# Designing a minibinder for a Bacteroidota cupin domain-containing protein

The target was a cupin domain-containing protein from Bacteroidota.

Target sequence: MSAVFLLGFLAAMGFKEKANPEKHIAISDFPKNMVINHLDDWGGMSVAVNEMPAGTDLGPLLEGLKNNSCQVPHWGYIIKGSLKMIYDEDGEVILNEGDLFYMPPGHSAVVLDDLKLLDFSPEKGMKQVVEHIEKKVAEMNQN

Starting binder sequence: SEEEEKEKEVKEILEEAKKYFKKNNLNVSEKNLEILAEHLYELKDDPDKAYTYAKRYVWGVINSGGKKDFALPLPLLQ

All structures and binding outcomes described here were computed, not measured in experiments.

## 1. Y41I

Binder Y41, in helix 2, had no lasting contact with the target. The Y41I variant was predicted to bind neither more nor less strongly than the starting design, which was kept. Isoleucine made no lasting contact either, and although binder E16 now met target L10, position 41 itself seemed to contribute little.

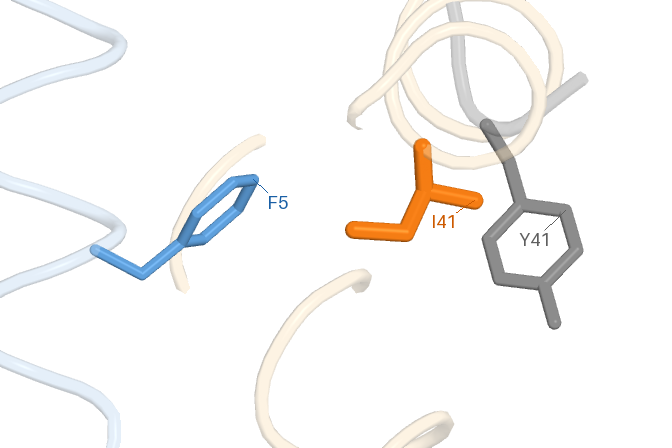
Y41I near target F5, with the old side chain in gray, the new one in orange and target residues in blue. Dashes in these pictures mark polar contacts in a single prediction; some don't hold up in repeat predictions, and the text doesn't count them.

## 2. D48E

Binder D48, in helix 3, only grazed target K32. D48E appeared to have little effect on predicted binding and was not kept. The longer glutamate formed a salt bridge with K32, but exposed charge pairs compete with water, which may explain the lack of benefit.

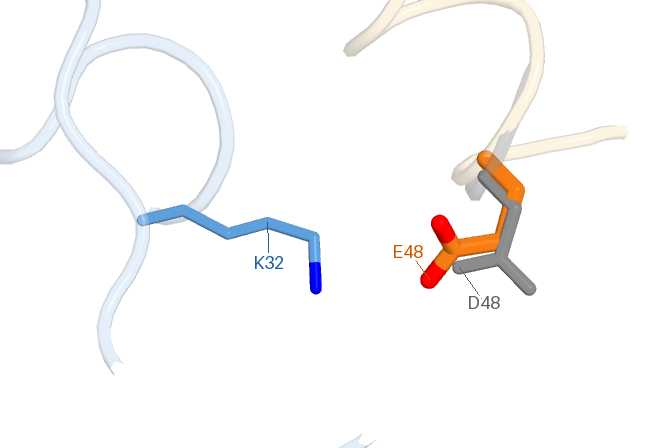
D48E beside target K32.

## 3. L26T, Y51E and K55M

Binder loop residue L26 brushed target V137 and N141. In helix 3, Y51 lay against target K32 and M34, while K55 touched target M34 and E51 and hydrogen-bonded to the backbone of N33 and V35. Both also hydrogen-bonded to target N37.

Modeled together, the three mutations impaired binding and were discarded. The variant had no reliable placement on the target. Losing an aromatic ring and a hydrogen-bond donor from helix 3 was a plausible cause, though no mutation was isolated.

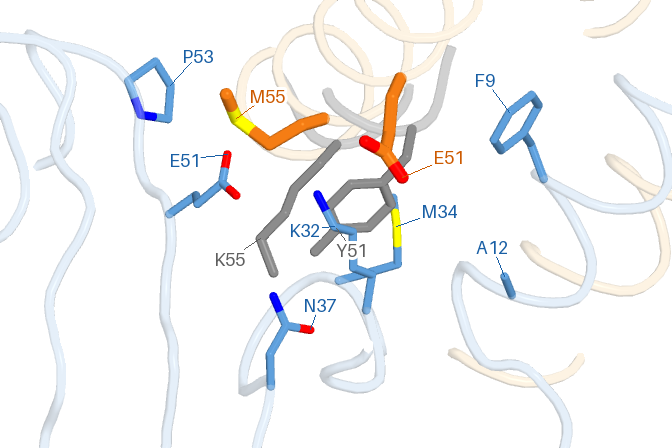
K55M and Y51E among target residues including K32, M34, N37 and E51.

## 4. N25I, R56E and N63V

Binder loop residue N25 skimmed target A138, N141 and Q142. In helix 3, R56 formed a salt bridge with target D114 while lying near the like-charged K80, and N63 hydrogen-bonded to target T56.

Predicted binding deteriorated versus the starting design, so the set was dropped. No dependable binding arrangement emerged. Glutamate could have repelled D114, and valine's side chain could not hydrogen-bond to T56, but their separate effects were unknown.

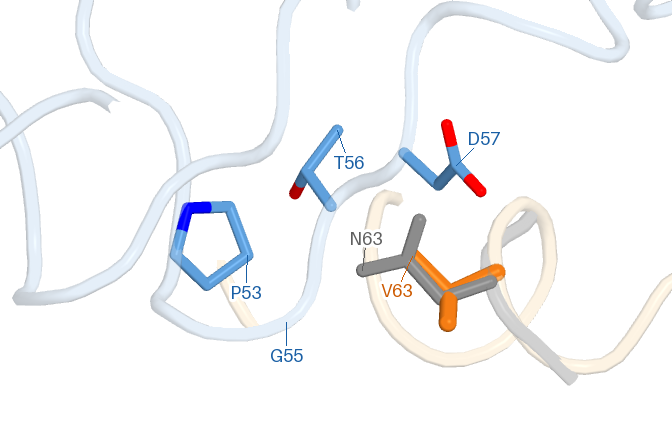
N63V near target P53, G55, T56 and D57.

## 5. N24R, P47L and G60P

Binder N24, in helix 1, and P47 and G60, in helix 3, all lacked persistent target contacts. The triple mutant was expected to bind less avidly than the starting design and was rejected. Its position on the target was uncertain. Proline lacks a backbone NH, so G60P may have distorted the main binding helix, although the other mutations could also have contributed.

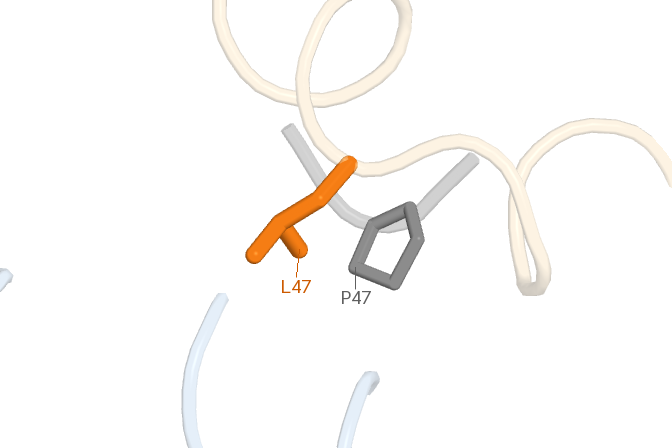
P47L laid onto the earlier design's pose, with no target residue close enough to be drawn.

## 6. K55N

Binder K55 ran alongside target M34 and E51, hydrogen-bonding to N37 and to the backbone of N33 and V35. For predicted binding, K55N was strongly favorable, and it became the best design so far.

Asparagine kept the M34 contact and hydrogen-bonded to the backbone of target V35 and E51. Its short amide can both donate and accept hydrogen bonds, and probably fitted these backbone groups better than a long, flexible lysine. Elsewhere, binder E16, L40 and K44 gained contacts with target L10, M13 and M1, respectively, while binder Y51 and W59 lost their hydrogen bonds to target N37 and V35.

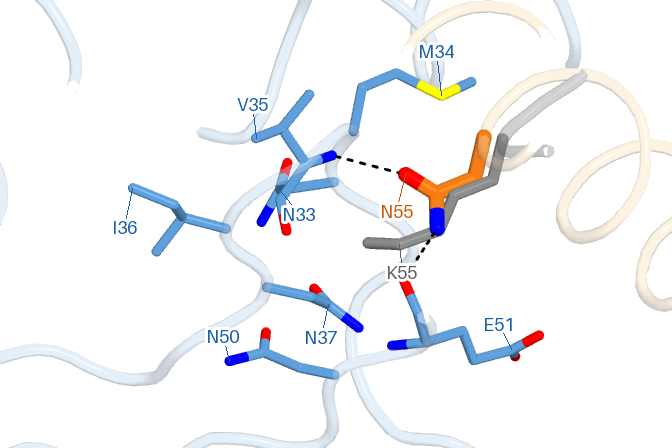
K55N among target residues including N33, M34, V35, N37 and E51.

## 7. E16A

Binder E16, in helix 1, rested against target L10. Built from the best design so far, the E16A variant was the stronger predicted binder and replaced it.

Alanine touched target F9 instead. The backbone of binder N25 gained a hydrogen bond to target N141, and binder L40 lost target M13. A small adjustment of the whole interface may have helped, but the contacts gave no clear explanation.

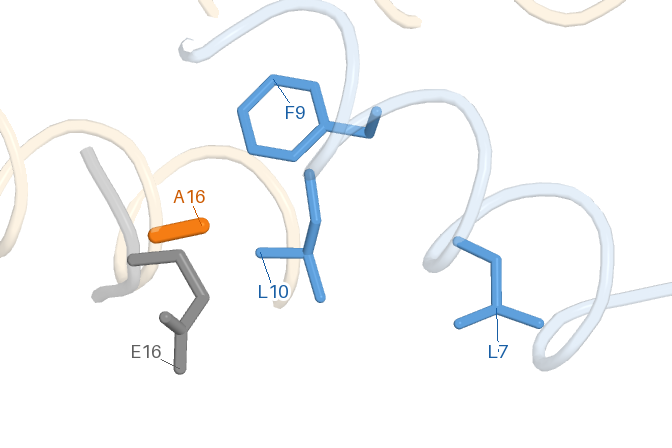
E16A near target L7, F9 and L10.

## 8. N24M, K44R and P47E

Binder N24 had no lasting target contact, loop residue K44 grazed target F5, and P47 now just reached target K32. Together, these mutations appeared to improve predicted binding, and all were carried forward.

Binder M24 brushed target V137 and A138, R44 settled against target F5, and E47 lay along target K32, while binder N27 lost a backbone hydrogen bond to target N141. Arginine's flat guanidinium group suits aromatic neighbors, and glutamate complements lysine. Either could have helped, but the credit belonged to the set.

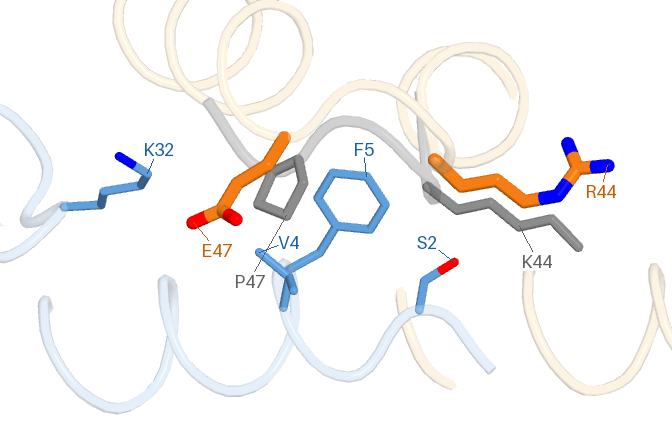
P47E and K44R with target S2, V4, F5 and K32.

## 9. A16E, N27K and R56L

Binder A16 touched target F9, loop residue N27 lay against target N141, and R56 paired with target D114. In the model, this combination weakened binding, and the best design so far stood.

Binder E16 returned to target L10, and K27 only grazed N141. Binder L56 met target E51, M52 and P53 but gave up the salt bridge. The new packing may not have repaid that loss, though the accompanying mutations left the cause open.

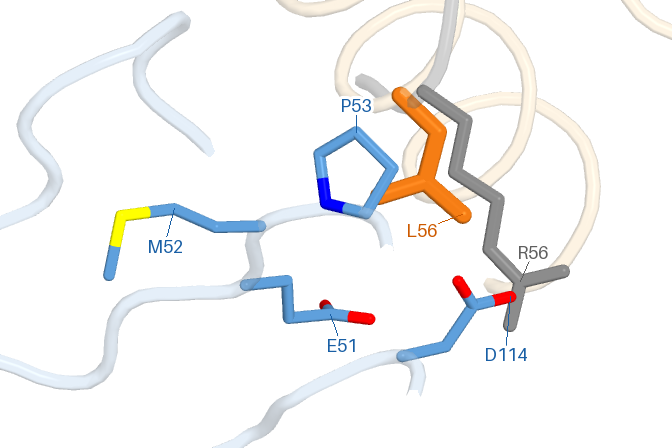
R56L with target E51, M52, P53 and D114.

## 10. A16E, M24V and L76A

Binder A16 touched target F9, M24 brushed target V137 and A138, and loop residue L76 made no lasting contact. Computed binding improved over the best design so far, and all three mutations were kept.

Binder V24 retained the same light contacts, while E16 and A76 had no steady partners. Binder V58 gained target V35, and the backbone of binder N25 lost its bond to target N141. These changes did not readily explain the gain. Glutamate's return did show that alanine at position 16 was not essential.

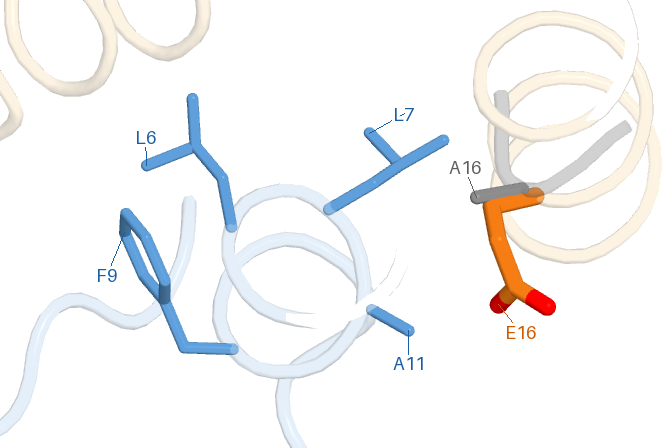
A16E near target L6, L7, F9 and A11.

## 11. E16D

Binder E16 now had no persistent target partner. The E16D mutant was expected to bind about as well as the best design so far and was not adopted. Aspartate touched target F9, as alanine had, suggesting that this contact alone was worth little.

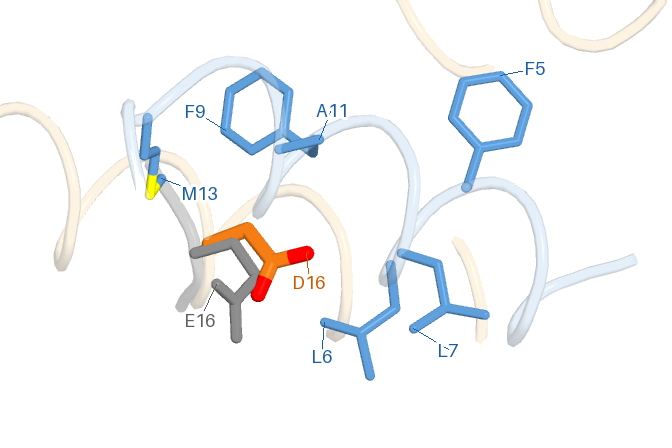
E16D near target residues including F5, L7, F9 and M13.

## 12. Y20V, L26K and V58L

Binder Y20, in helix 1, lay against target M34, L26 against target V137 and M140, and V58, in helix 3, against target M34 and V35. The combination was strongly unfavorable for predicted binding and was discarded.

Binder V20 touched target L10 and M13 instead of M34, and L58 added M13 to its contacts. Binder K26 lost its hydrophobic partners, making a backbone hydrogen bond to target N141. Other backbone bonds appeared, but binder N25 and N27 lost target A138 and N141, respectively. The scattered new bonds probably could not replace the lost packing, although no single mutation could be blamed.

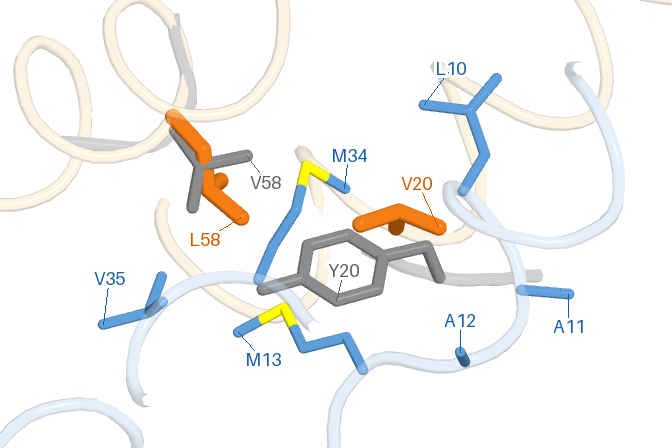
Y20V and V58L with target residues including L10, M13, M34 and V35.

## 13. N27R

Binder N27 rested against target N141. The N27R variant was neither stronger nor weaker in predicted binding than the best design so far, which was retained. Residue 27 now hydrogen-bonded to N141 through its backbone, an interaction that presumably had no need of arginine's side chain.

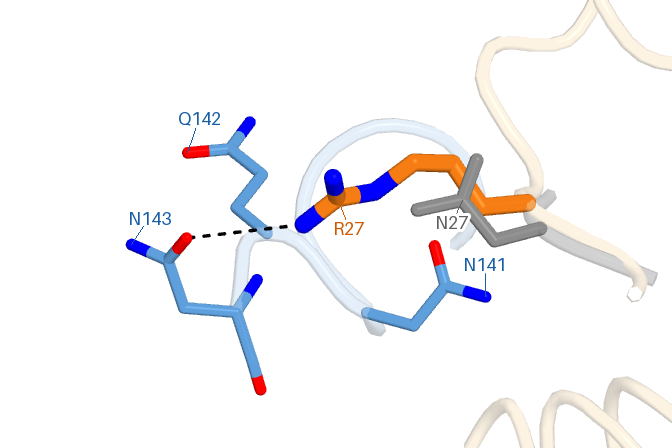
N27R beside target N141, Q142 and N143.

## 14. E9K, K23Q and I62T

Binder E9 and K23, in helix 1, had no lasting target contacts, whereas I62, in helix 3, nestled among target V35, L61, V137 and M140. These mutations appeared to impair predicted binding severely and were rejected.

The binder shifted, and its Y20 and Y51 lost target M34 and N33, respectively. Binder K9 hydrogen-bonded to the backbone of target A12, Q23 grazed target A3, and T62 kept only M140. A smaller, polar threonine was probably a poor match for that hydrophobic patch, though it was not tested alone.

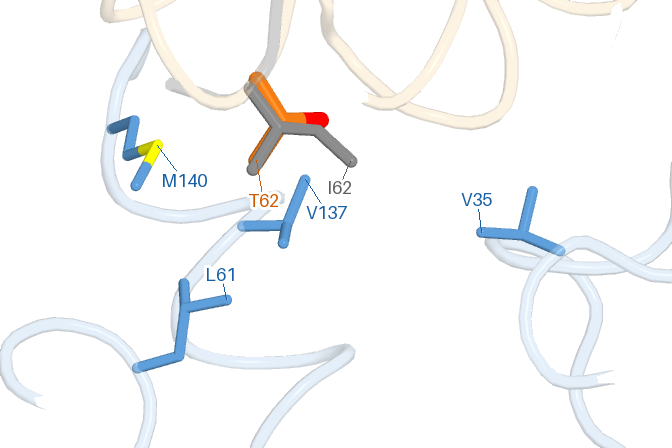
I62T with target V35, L61, V137 and M140.

## 15. V24F

Binder V24 lightly touched target V137 and A138. When modeled, V24F greatly weakened binding, so valine stayed.

Phenylalanine met target A12 instead, while binder L26, W59 and I62 lost target V137, L58 and M140, respectively. Since flexible methionine had been tolerated here, the rigid, bulky ring may have been what disturbed the neighboring packing.

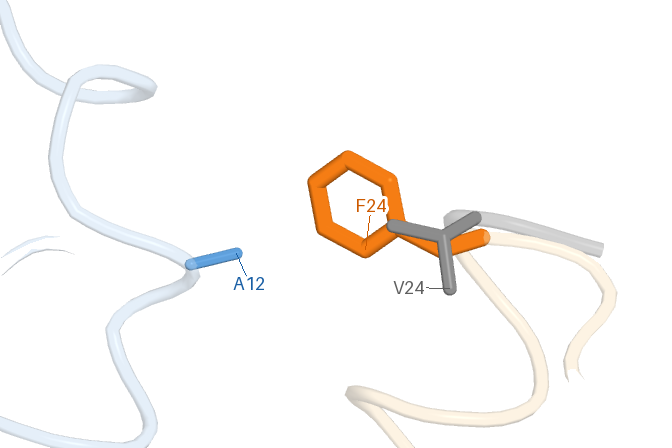
V24F beside target A12.

## 16. T52S

Binder T52, in helix 3, hydrogen-bonded to target E51. With T52S, predicted binding held steady versus the best design so far, and threonine was retained. Serine's hydroxyl preserved the bond, suggesting that threonine's methyl group added little.

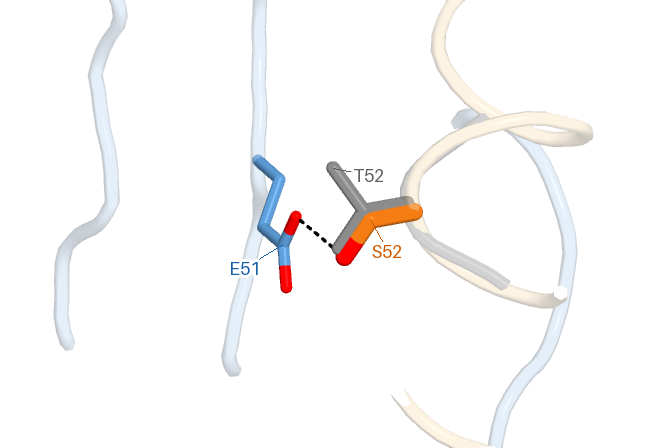
T52S beside target E51.

## 17. N55L

Binder N55 hydrogen-bonded to the backbone of target V35 and E51. The N55L mutant was expected to bind far less avidly than the best design so far and was rejected.

Leucine touched target M34 and E51 without those bonds, while binder Y51 and W59 lost target N33 and L58, respectively. Although similar to asparagine in size, leucine probably covered the backbone's polar groups without satisfying them.

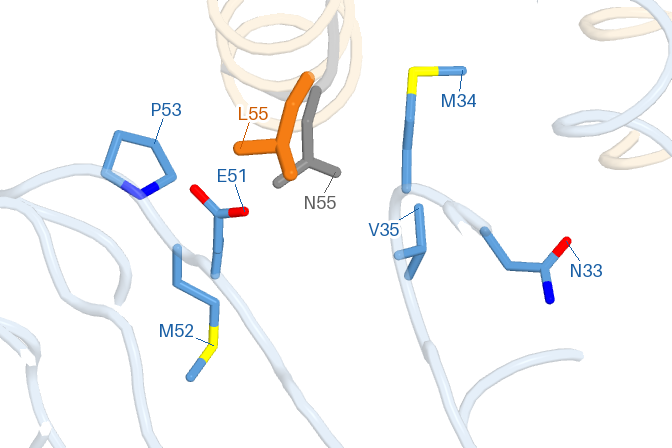
N55L among target N33, M34, V35, E51, M52 and P53.

## The resulting design

The best design overall came from design 10 and differed from the start by N24V, K44R, P47E, K55N and L76A. It was predicted to bind far better than the starting design, with a confidently modeled interface.

Final binder sequence: SEEEEKEKEVKEILEEAKKYFKKVNLNVSEKNLEILAEHLYELRDDEDKAYTYANRYVWGVINSGGKKDFALPLPALQ

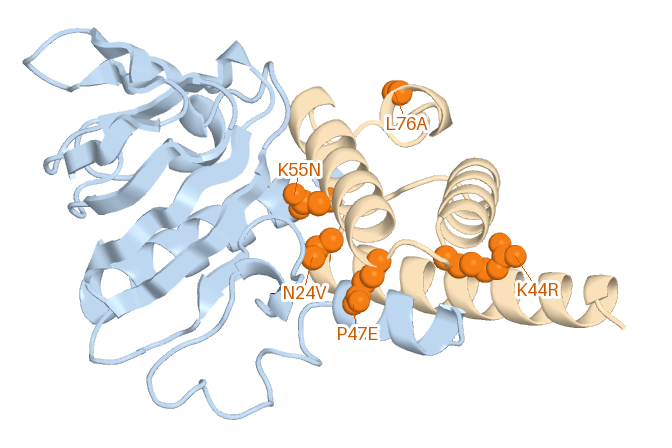
The whole final complex, with the target in pale blue, the binder in pale orange and side chains that differ from the start as orange spheres.

## What this target wants from a binder

The predictions favored an interface carried by binder helix 3, most clearly with asparagine at position 55 bonding to the backbone of target V35 and E51. Around it, binder Y20, Y51, A54 and V58 covered target M34, and the large ring of W59 spanned target V35, M52, P53, T56, L58 and L61. Hydrophobic binder residues L26 and I62 engaged target V137 and M140. These roles rested on modeled contacts and combined mutations, as none of the surrounding residues was changed alone.

Among the polar contacts, the favored design placed a hydroxyl at binder position 52 toward target E51, arginine at 56 toward target D114, an amide at 63 toward target T56, and acidic residues at 47 and 48 near target K32. Binder positions 16, 27 and 41 tolerated substitution.

The predictions argued most directly against leucine at binder position 55 and phenylalanine at 24. More tentatively, they disfavored polar replacements at 26 and 62, losing the aromatic rings at 20 and 51 or the positive charge at 56, and placing proline in the middle of helix 3.